Design review of a minibinder against a bacterial transcriptional accessory protein

The target is a bacterial transcriptional accessory protein, or possibly one domain of it.

Target sequence: MAFPLDPRDKIETFEFDPRVKTPEDLVTGMELPGIVTNITNFGAFVDIGVHQDGLVHISQLAYRFVKDPNEVVKLHQHVRVKVLEVDRRRHRISLTMKF

Starting binder sequence: MALFKFKYKGKSYTAKASEREAKRALRVAKSVRENGKLVDDDGSWQDLGALSDILAQKLGKEKAVELMDNLMNDDVSIVKEITFDDEVVEEENQ

Predicted structure:
């Protein structure tokens, strides 16, 4: 059992949306909580609880030009995303943070 | 460490990557070379991310994003300017 060492340490709880368990449960336009799992030059990967990460393309991170995705998101950050498209054949889930 | 080789607009480049990263990128690169586009089995976002990071090492982030966008949309016009070697050369152990 670990104790907080600093009263400023607040633990933000995170739960995936229970409505979705697999990519087949996703519908375009769904707003879901997610966790950033990786950041690359072309975007951020986000775990939304369906055993397959989605991608927030760099153009979908903010309503401004984003030169570096690390300017907008950080690894392990809790985010809200909206489903843009699900391509199950290619194992690709496209997400946006612009909403 | 592994060496990932490619040509862009006739100029040859060699990028360094971990073996895992290079293998992921190579799966995508081989499919593009053989098919002229991505096909259903060619890779996860992680494979595409690995290729993007490797391209960015030599071509810069903006060009790498542009090339990856074209690949993801099956637009081969700009991808015709890029050719991948289909071998990865491992660096010798120290």

All structures and outcomes here come from computer prediction, and none is a laboratory measurement.

Trial 1 makes Trp45Met/Lys61His/Asp74Gln in the binder and ranks worse than the starting design. Trp45, in the binder's second helix, originally rests against target Phe45, Leu55 and Arg92. Lys61, in the third helix, grazes target Asn41 and Asp68, and the loop residue Asp74 forms a salt bridge with target Arg90. The variant has no reliable predicted placement on the target. Losing the charge pair could contribute, but the edits cannot be judged separately.

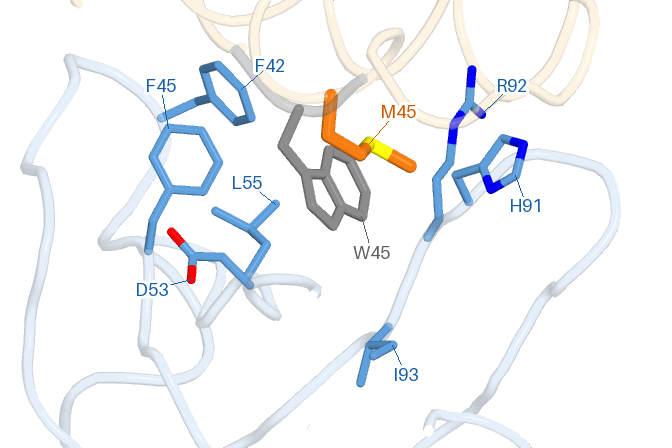
Trp45Met near target Phe45, Leu55 and Arg92, with the variant overlaid on the earlier pose, the old side chain in gray, the new one in orange and target residues in blue. These views use one predicted model apiece and draw its polar contacts as dashes; some don't hold up in repeat predictions, and the text doesn't count them.

Trial 2, Leu48Gln, is predicted to be harmful. Leu48, in the binder's second helix, lies against the ring of target Phe42, and with glutamine the binding arrangement becomes uncertain. A polar amide is probably a poor replacement for a hydrocarbon side chain covering an aromatic ring.

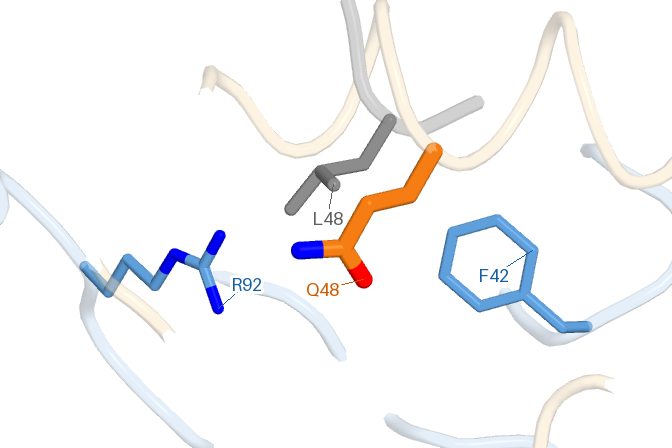
Leu48Gln with target Phe42 and Arg92.

In trial 3, Asp69Thr ranks worse. From the binder's third helix, Asp69 both touches target His57 and hydrogen bonds to it. The threonine variant yields no dependable complex, perhaps because its hydroxyl has neither the reach nor the charge of the carboxylate.

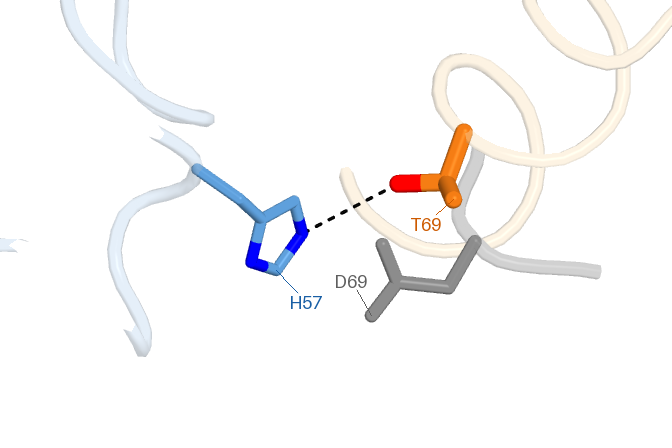
Asp69Thr beside target His57.

Trial 4 combines Asp53Asn/Lys61Ala/Asp74Gly and is predicted to diminish binding. In the starting binder, Asp53 of the second helix hydrogen bonds to target Asn41, Lys61 sits at the fringe of the interface and Asp74 pairs with target Arg90. The variant cannot be placed with confidence. As in trial 1, the charges at 61 and 74 are both removed, so neither can be singled out.

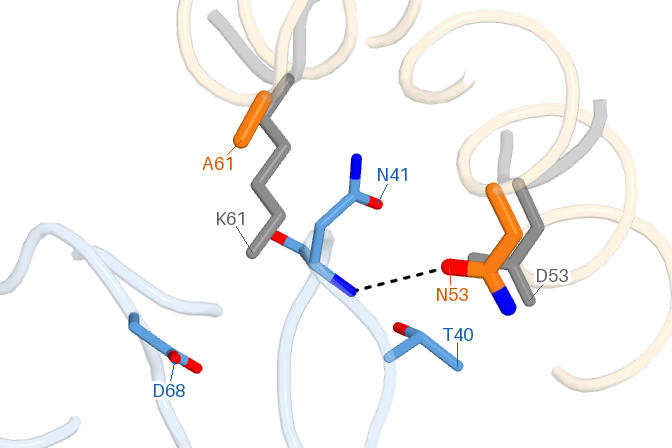
Asp53Asn and Lys61Ala near target Thr40, Asn41 and Asp68.

Gln46Tyr/Ser52Gln/Val65Leu, in trial 5, is predicted to be damaging. Binder Gln46 has no consistent partner at this stage, while Ser52 in the second helix and Val65 in the third both touch target Phe42. No convincing pose emerges for the variant. Enlarging both neighbors of the ring may crowd it, although the tyrosine could also be responsible.

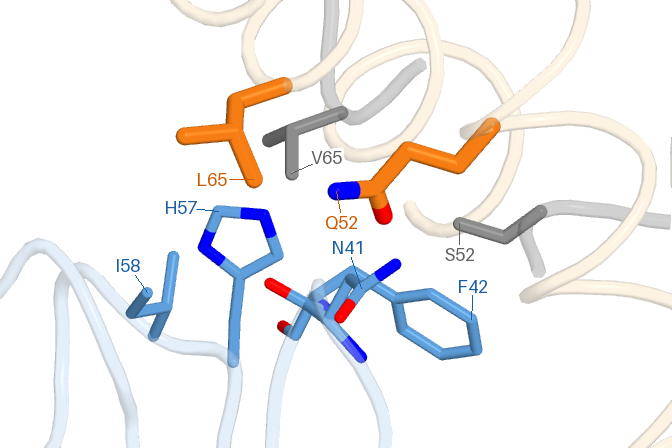
Val65Leu and Ser52Gln near target Asn41, Phe42 and His57.

Trial 6 makes Met72Phe alone, and it ranks worse. Met72, in the binder's third helix, also leans on target Phe42, and phenylalanine leaves the complex poorly defined. Since both side chains are hydrophobic, shape is the likelier issue: methionine can bend around the target's ring where a second, rigid ring may not fit.

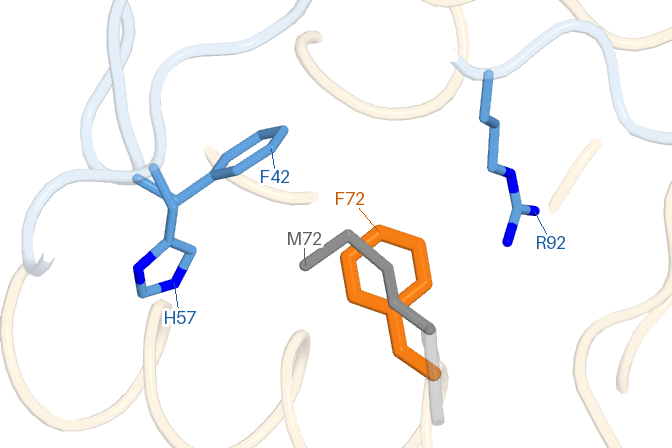
Met72Phe, overlaid on the earlier pose, with target Phe42, His57 and Arg92.

Trial 7, Asp69Leu, is predicted to be harmful. Leucine resembles aspartate in outline, but its side chain cannot hydrogen bond to target His57, and the variant finds no settled position. Together with the threonine result, this suggests that the carboxylate matters more than simply filling the space.

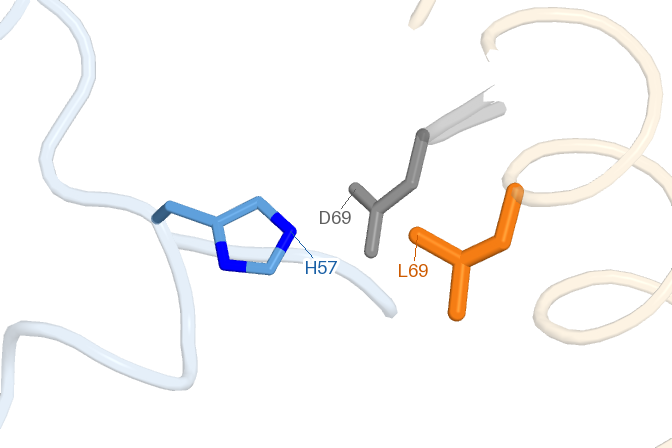
Asp69Leu beside target His57.

In trial 8, Gln46Asp/Asp69Pro/Met72Phe ranks worse. Binder Gln46 has no regular contact to lose, but the other edits replace the partner of target His57 and a residue covering target Phe42. The resulting pose is uncertain. Met72Phe already ranks worse alone, and proline may also distort the third helix, so little can be learned about Gln46Asp.

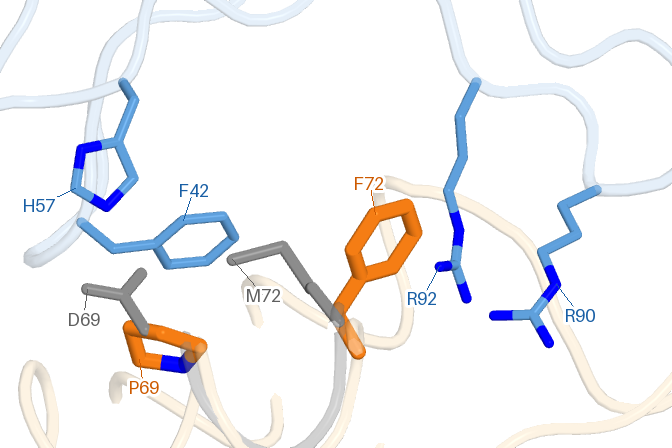
Met72Phe and Asp69Pro, overlaid on the earlier pose, with target Phe42, His57, Arg90 and Arg92.

Ser52Lys, in trial 9, is predicted to diminish binding. The binder's small serine sits directly against target Phe42, and the lysine variant has no trustworthy placement. There may be no room here for a long, charged side chain.

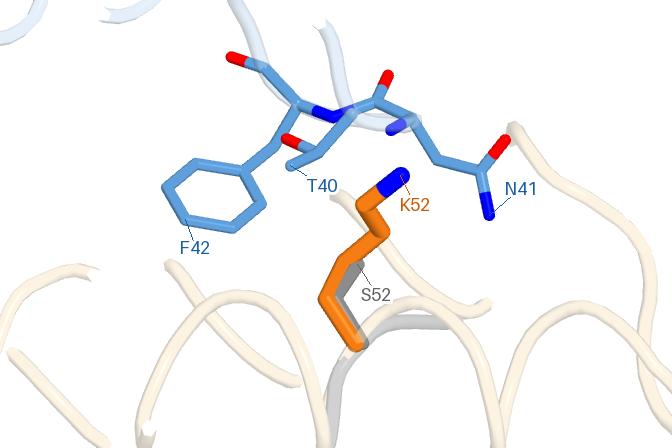
Ser52Lys, overlaid on the earlier pose, with target Thr40, Asn41 and Phe42.

Trial 10 makes Ala56Ser and ranks worse. Ala56, in the binder's second helix, only brushes target Asn41, yet serine leaves the binding mode unresolved. So light a contact does not explain the result, though serine's weaker preference for helices could play a part.

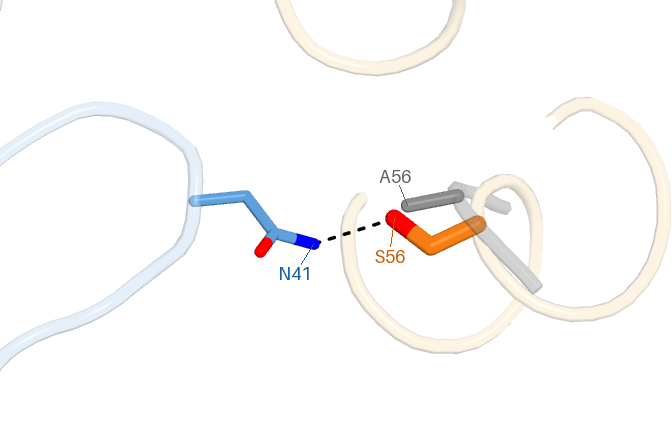
Ala56Ser beside target Asn41.

Trial 11, Trp45Leu, ranks far better and becomes the best design so far. Leucine keeps the tryptophan's contacts with target Phe45 and Arg92 and gives up the one with Leu55. Elsewhere, binder Asp40 now lies against target Arg90 and forms a salt bridge with it, and binder Gln46 reaches target Phe45. A compact hydrophobic side chain plausibly lets the helix and the preceding loop seat more closely. Methionine is also smaller than tryptophan, but its companion edits in trial 1 prevent a fair comparison.

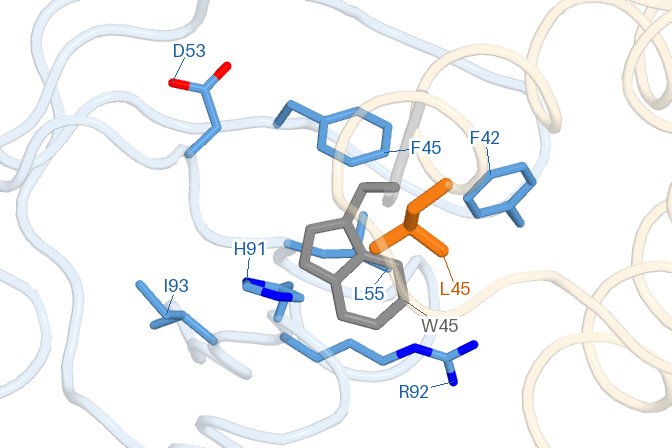
Trp45Leu among target Phe45, Leu55 and Arg92.

Trial 12 adds Ser52Ile/Asp53Glu/Met72Phe to the Leu45 design and is predicted to be severely damaging. Before the edits, binder Ser52 and Met72 flank target Phe42, Asp53 hydrogen bonds to target Asn41, and the backbone of Met72 bonds to target Arg90 and Arg92. Afterward there is no credible pose. Crowding around Phe42 would agree with earlier trials, but the blame cannot be divided.

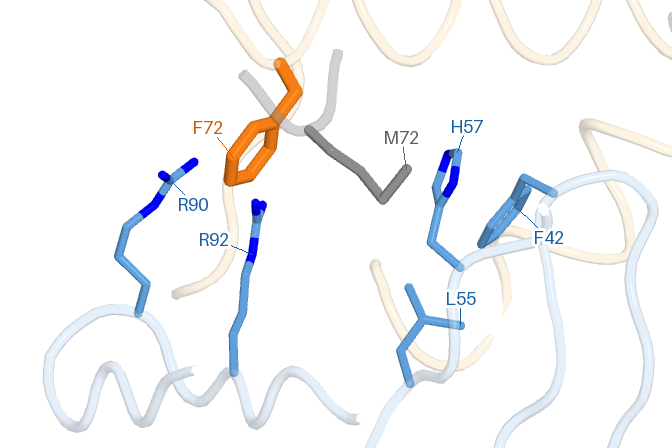
Met72Phe, overlaid on the earlier pose, with target Phe42, Leu55, His57, Arg90 and Arg92.

In trial 13, Asp41Glu/Gln46Ser/Met72Leu ranks far worse. Binder Asp41, a loop residue, skims target Arg90 and His91, while glutamate rests on His91. Binder Gln46 hydrogen bonds to target Asn38 and Asp53 and lies on target Phe45, whereas serine makes only faint contact with Asn38 and Phe45. Leu72 still touches target Phe42 and adds Leu55, but keeps its backbone bond only to Arg92. Binder Asp40 also loses target Arg90, although Lys61 gains contact with target Asn41. The lost polar interactions may outweigh the added packing, with no one edit shown to be the cause.

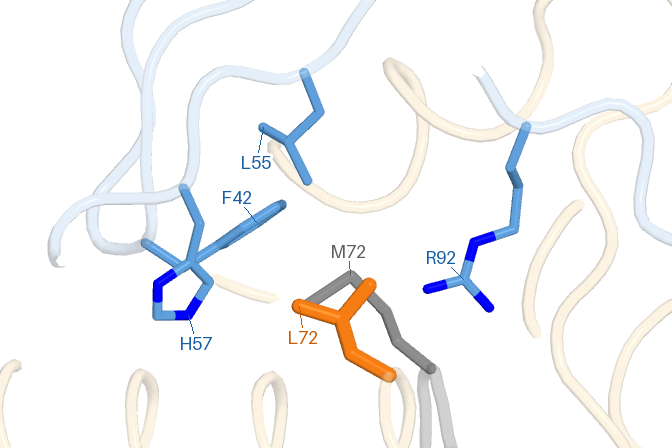
Met72Leu with target Phe42, Leu55, His57 and Arg92.

Trial 14, Val39Pro, is predicted to be helpful and is carried forward with Leu45. Neither valine nor proline at this binder loop position makes lasting contact with the target, and neighboring Asp40 actually loses its salt bridge to target Arg90. The contacts do not account for the gain. Proline may stiffen the loop in a useful shape.

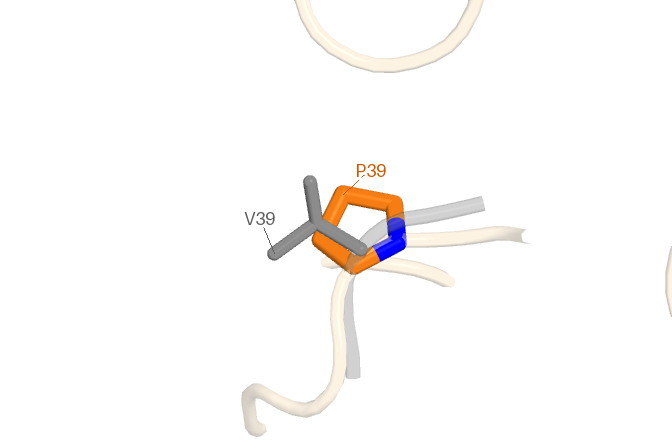
Val39Pro, with no target residue close enough to be drawn.

Ile78Val, in trial 15, is predicted to be tolerated, ranking about level with the best design so far. This position in the binder's fourth helix has no steady target contact with either side chain, which fits the lack of effect. Ile78 stays.

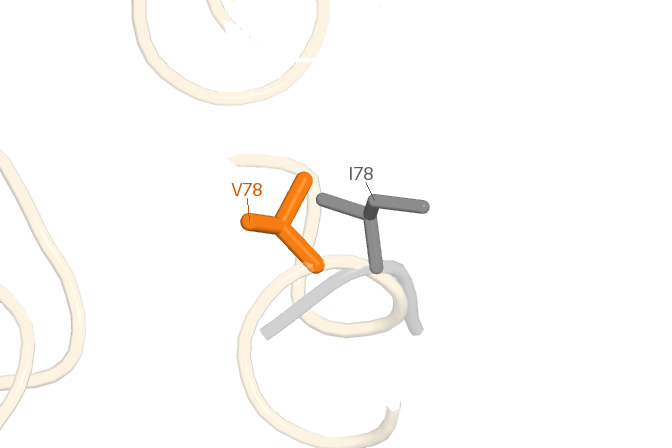
Ile78Val, with no target residue near enough to show.

Trial 16 makes Ser52Ala and is predicted to diminish binding sharply. Binder Ser52 here hydrogen bonds to target Asn41 and sits against Phe42. Alanine loses the bond and hardly reaches the ring. Binder Leu45 gains target Leu55, and binder Asp53 gains target Thr40 and the backbone of Asn41. However, binder Asp40 leaves target Arg90, Val65 leaves target Asn41, and Lys61 loses a salt bridge to target Asp68. The serine hydroxyl seems to help hold the wider interface in register.

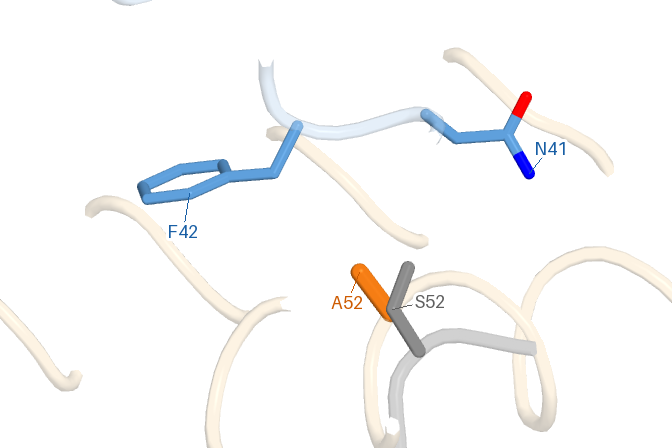
Ser52Ala beside target Asn41 and Phe42.

In trial 17, Glu21Lys/Ser44Thr/Asp53Asn ranks better, and all three edits join Pro39 and Leu45 in the best design so far. Binder positions 21 and 44, in the first and second helices, have no consistent target contact before or after. Asn53 only grazes target Asn41, where aspartate made a hydrogen bond. These contacts do not explain the improvement, and no edit can take individual credit. The bond from Asp53 does appear dispensable, and Asp53Asn, also present in trial 4, is not harmful in every setting.

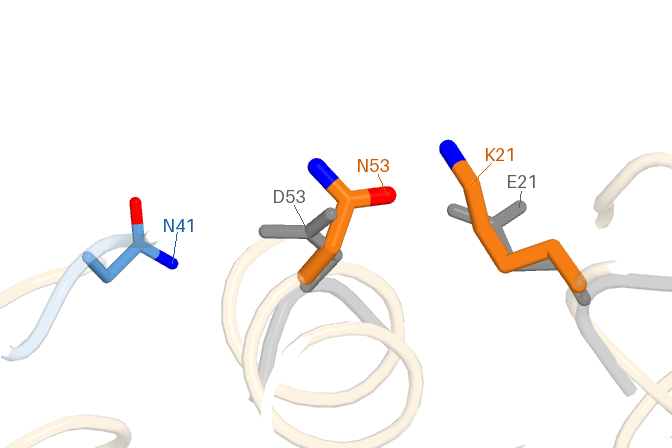
Asp53Asn and Glu21Lys, with target Asn41.

Trial 18, Asp41Glu/Ser52Ala/Asp74Glu, is predicted to be very harmful. Binder Glu41 remains peripheral, brushing target Arg89 and His91 in place of Arg90 and His91. Ala52 still touches target Phe42 but loses serine's side-chain and backbone hydrogen bonding with Asn41. Glu74 keeps the salt bridge to target Arg90 and adds one to Arg92. The pose shifts, bringing the backbones of binder Pro39 and Gly43 into bonds with target Arg90 and Arg92, and Leu45 against target Leu55. Binder Lys37 moves away from the like charge of target Arg89, but Asp40 loses its salt bridge to Arg89 and its contact with Arg90. The new interactions apparently cannot make up for those lost.

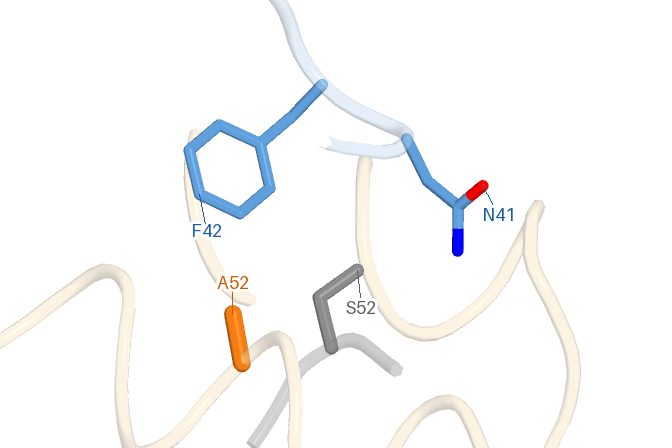
Ser52Ala near target Asn41 and Phe42.

Trial 19 makes Ser52Ala alone on the best design so far, and it ranks far worse. Alanine keeps the contact with target Phe42 but loses the hydrogen bonding to Asn41. Binder Asp40 again parts from target Arg89 and Arg90, and Lys37 moves off Arg89. New contacts of binder Asp42 with target His91, Lys61 with Asn41 and Asp74 with Arg90 do not compensate. This edit could therefore explain trial 18 by itself, and it points to the hydroxyl as serine's key feature.

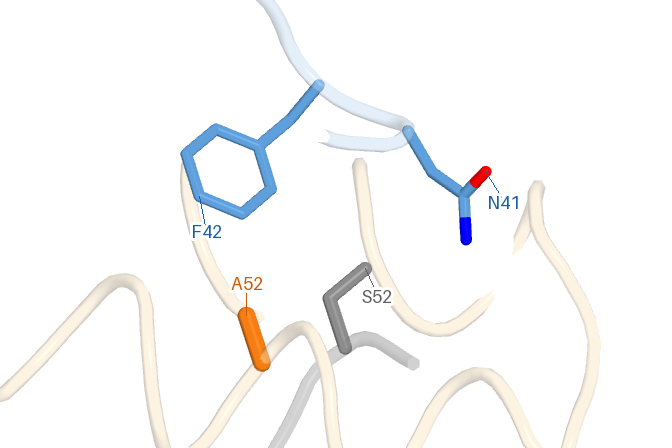
Ser52Ala with target Asn41 and Phe42.

The best design overall is that of trial 17, carrying Glu21Lys/Val39Pro/Ser44Thr/Trp45Leu/Asp53Asn. It ranks far better than the start, and its interface is predicted with confidence.

Final binder sequence: MALFKFKYKGKSYTAKASERKAKRALRVAKSVRENGKLPDDDGTLQDLGALSNILAQKLGKEKAVELMDNLMNDDVSIVKEITFDDEVVEEENQ

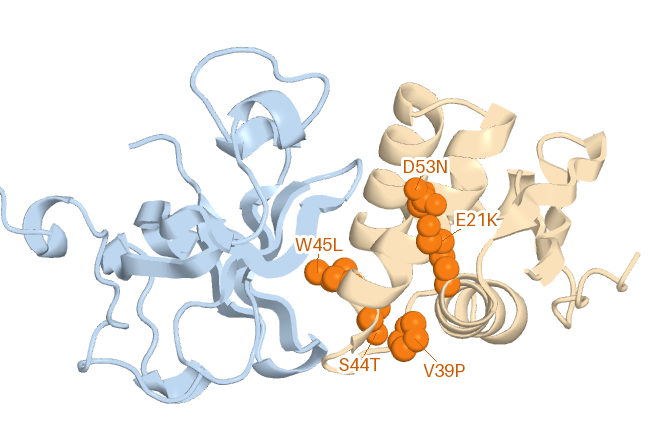
The final complex, with the target in pale blue, the binder in pale orange and side chains that differ from the start as orange spheres.

The predictions favor a binder that surrounds target Phe42 with nonaromatic, mostly hydrophobic side chains, here Leu48, Val65, Met68 and Met72. Glutamine at 48 and phenylalanine at 72 each rank worse. Beside that ring, binder position 52 favors serine, which is small and can hydrogen bond to target Asn41. Both alanine and lysine are predicted to be harmful there. Nearby, alanine at 56 is preferred to serine.

Against target Phe45 and Arg92, leucine at binder position 45 is strongly favored over tryptophan. Next to it, Gln46 lies on target Phe45 and bonds to target Asn38 and Asp53, while target His57 favors aspartate at binder position 69 over threonine or leucine. In the final model, binder Asp40 and Asp74 pair with target Arg89 and Arg90 respectively, and Lys61 pairs with target Asp68. These charges and Gln46 seem worth keeping, though none is tested alone. Proline at binder position 39 is favored without touching the target. Above all, the predictions argue against adding bulk around target Phe42 or giving up the hydrogen bonds of binder Ser52 and Asp69, and extra contacts elsewhere do not offset the loss of the serine.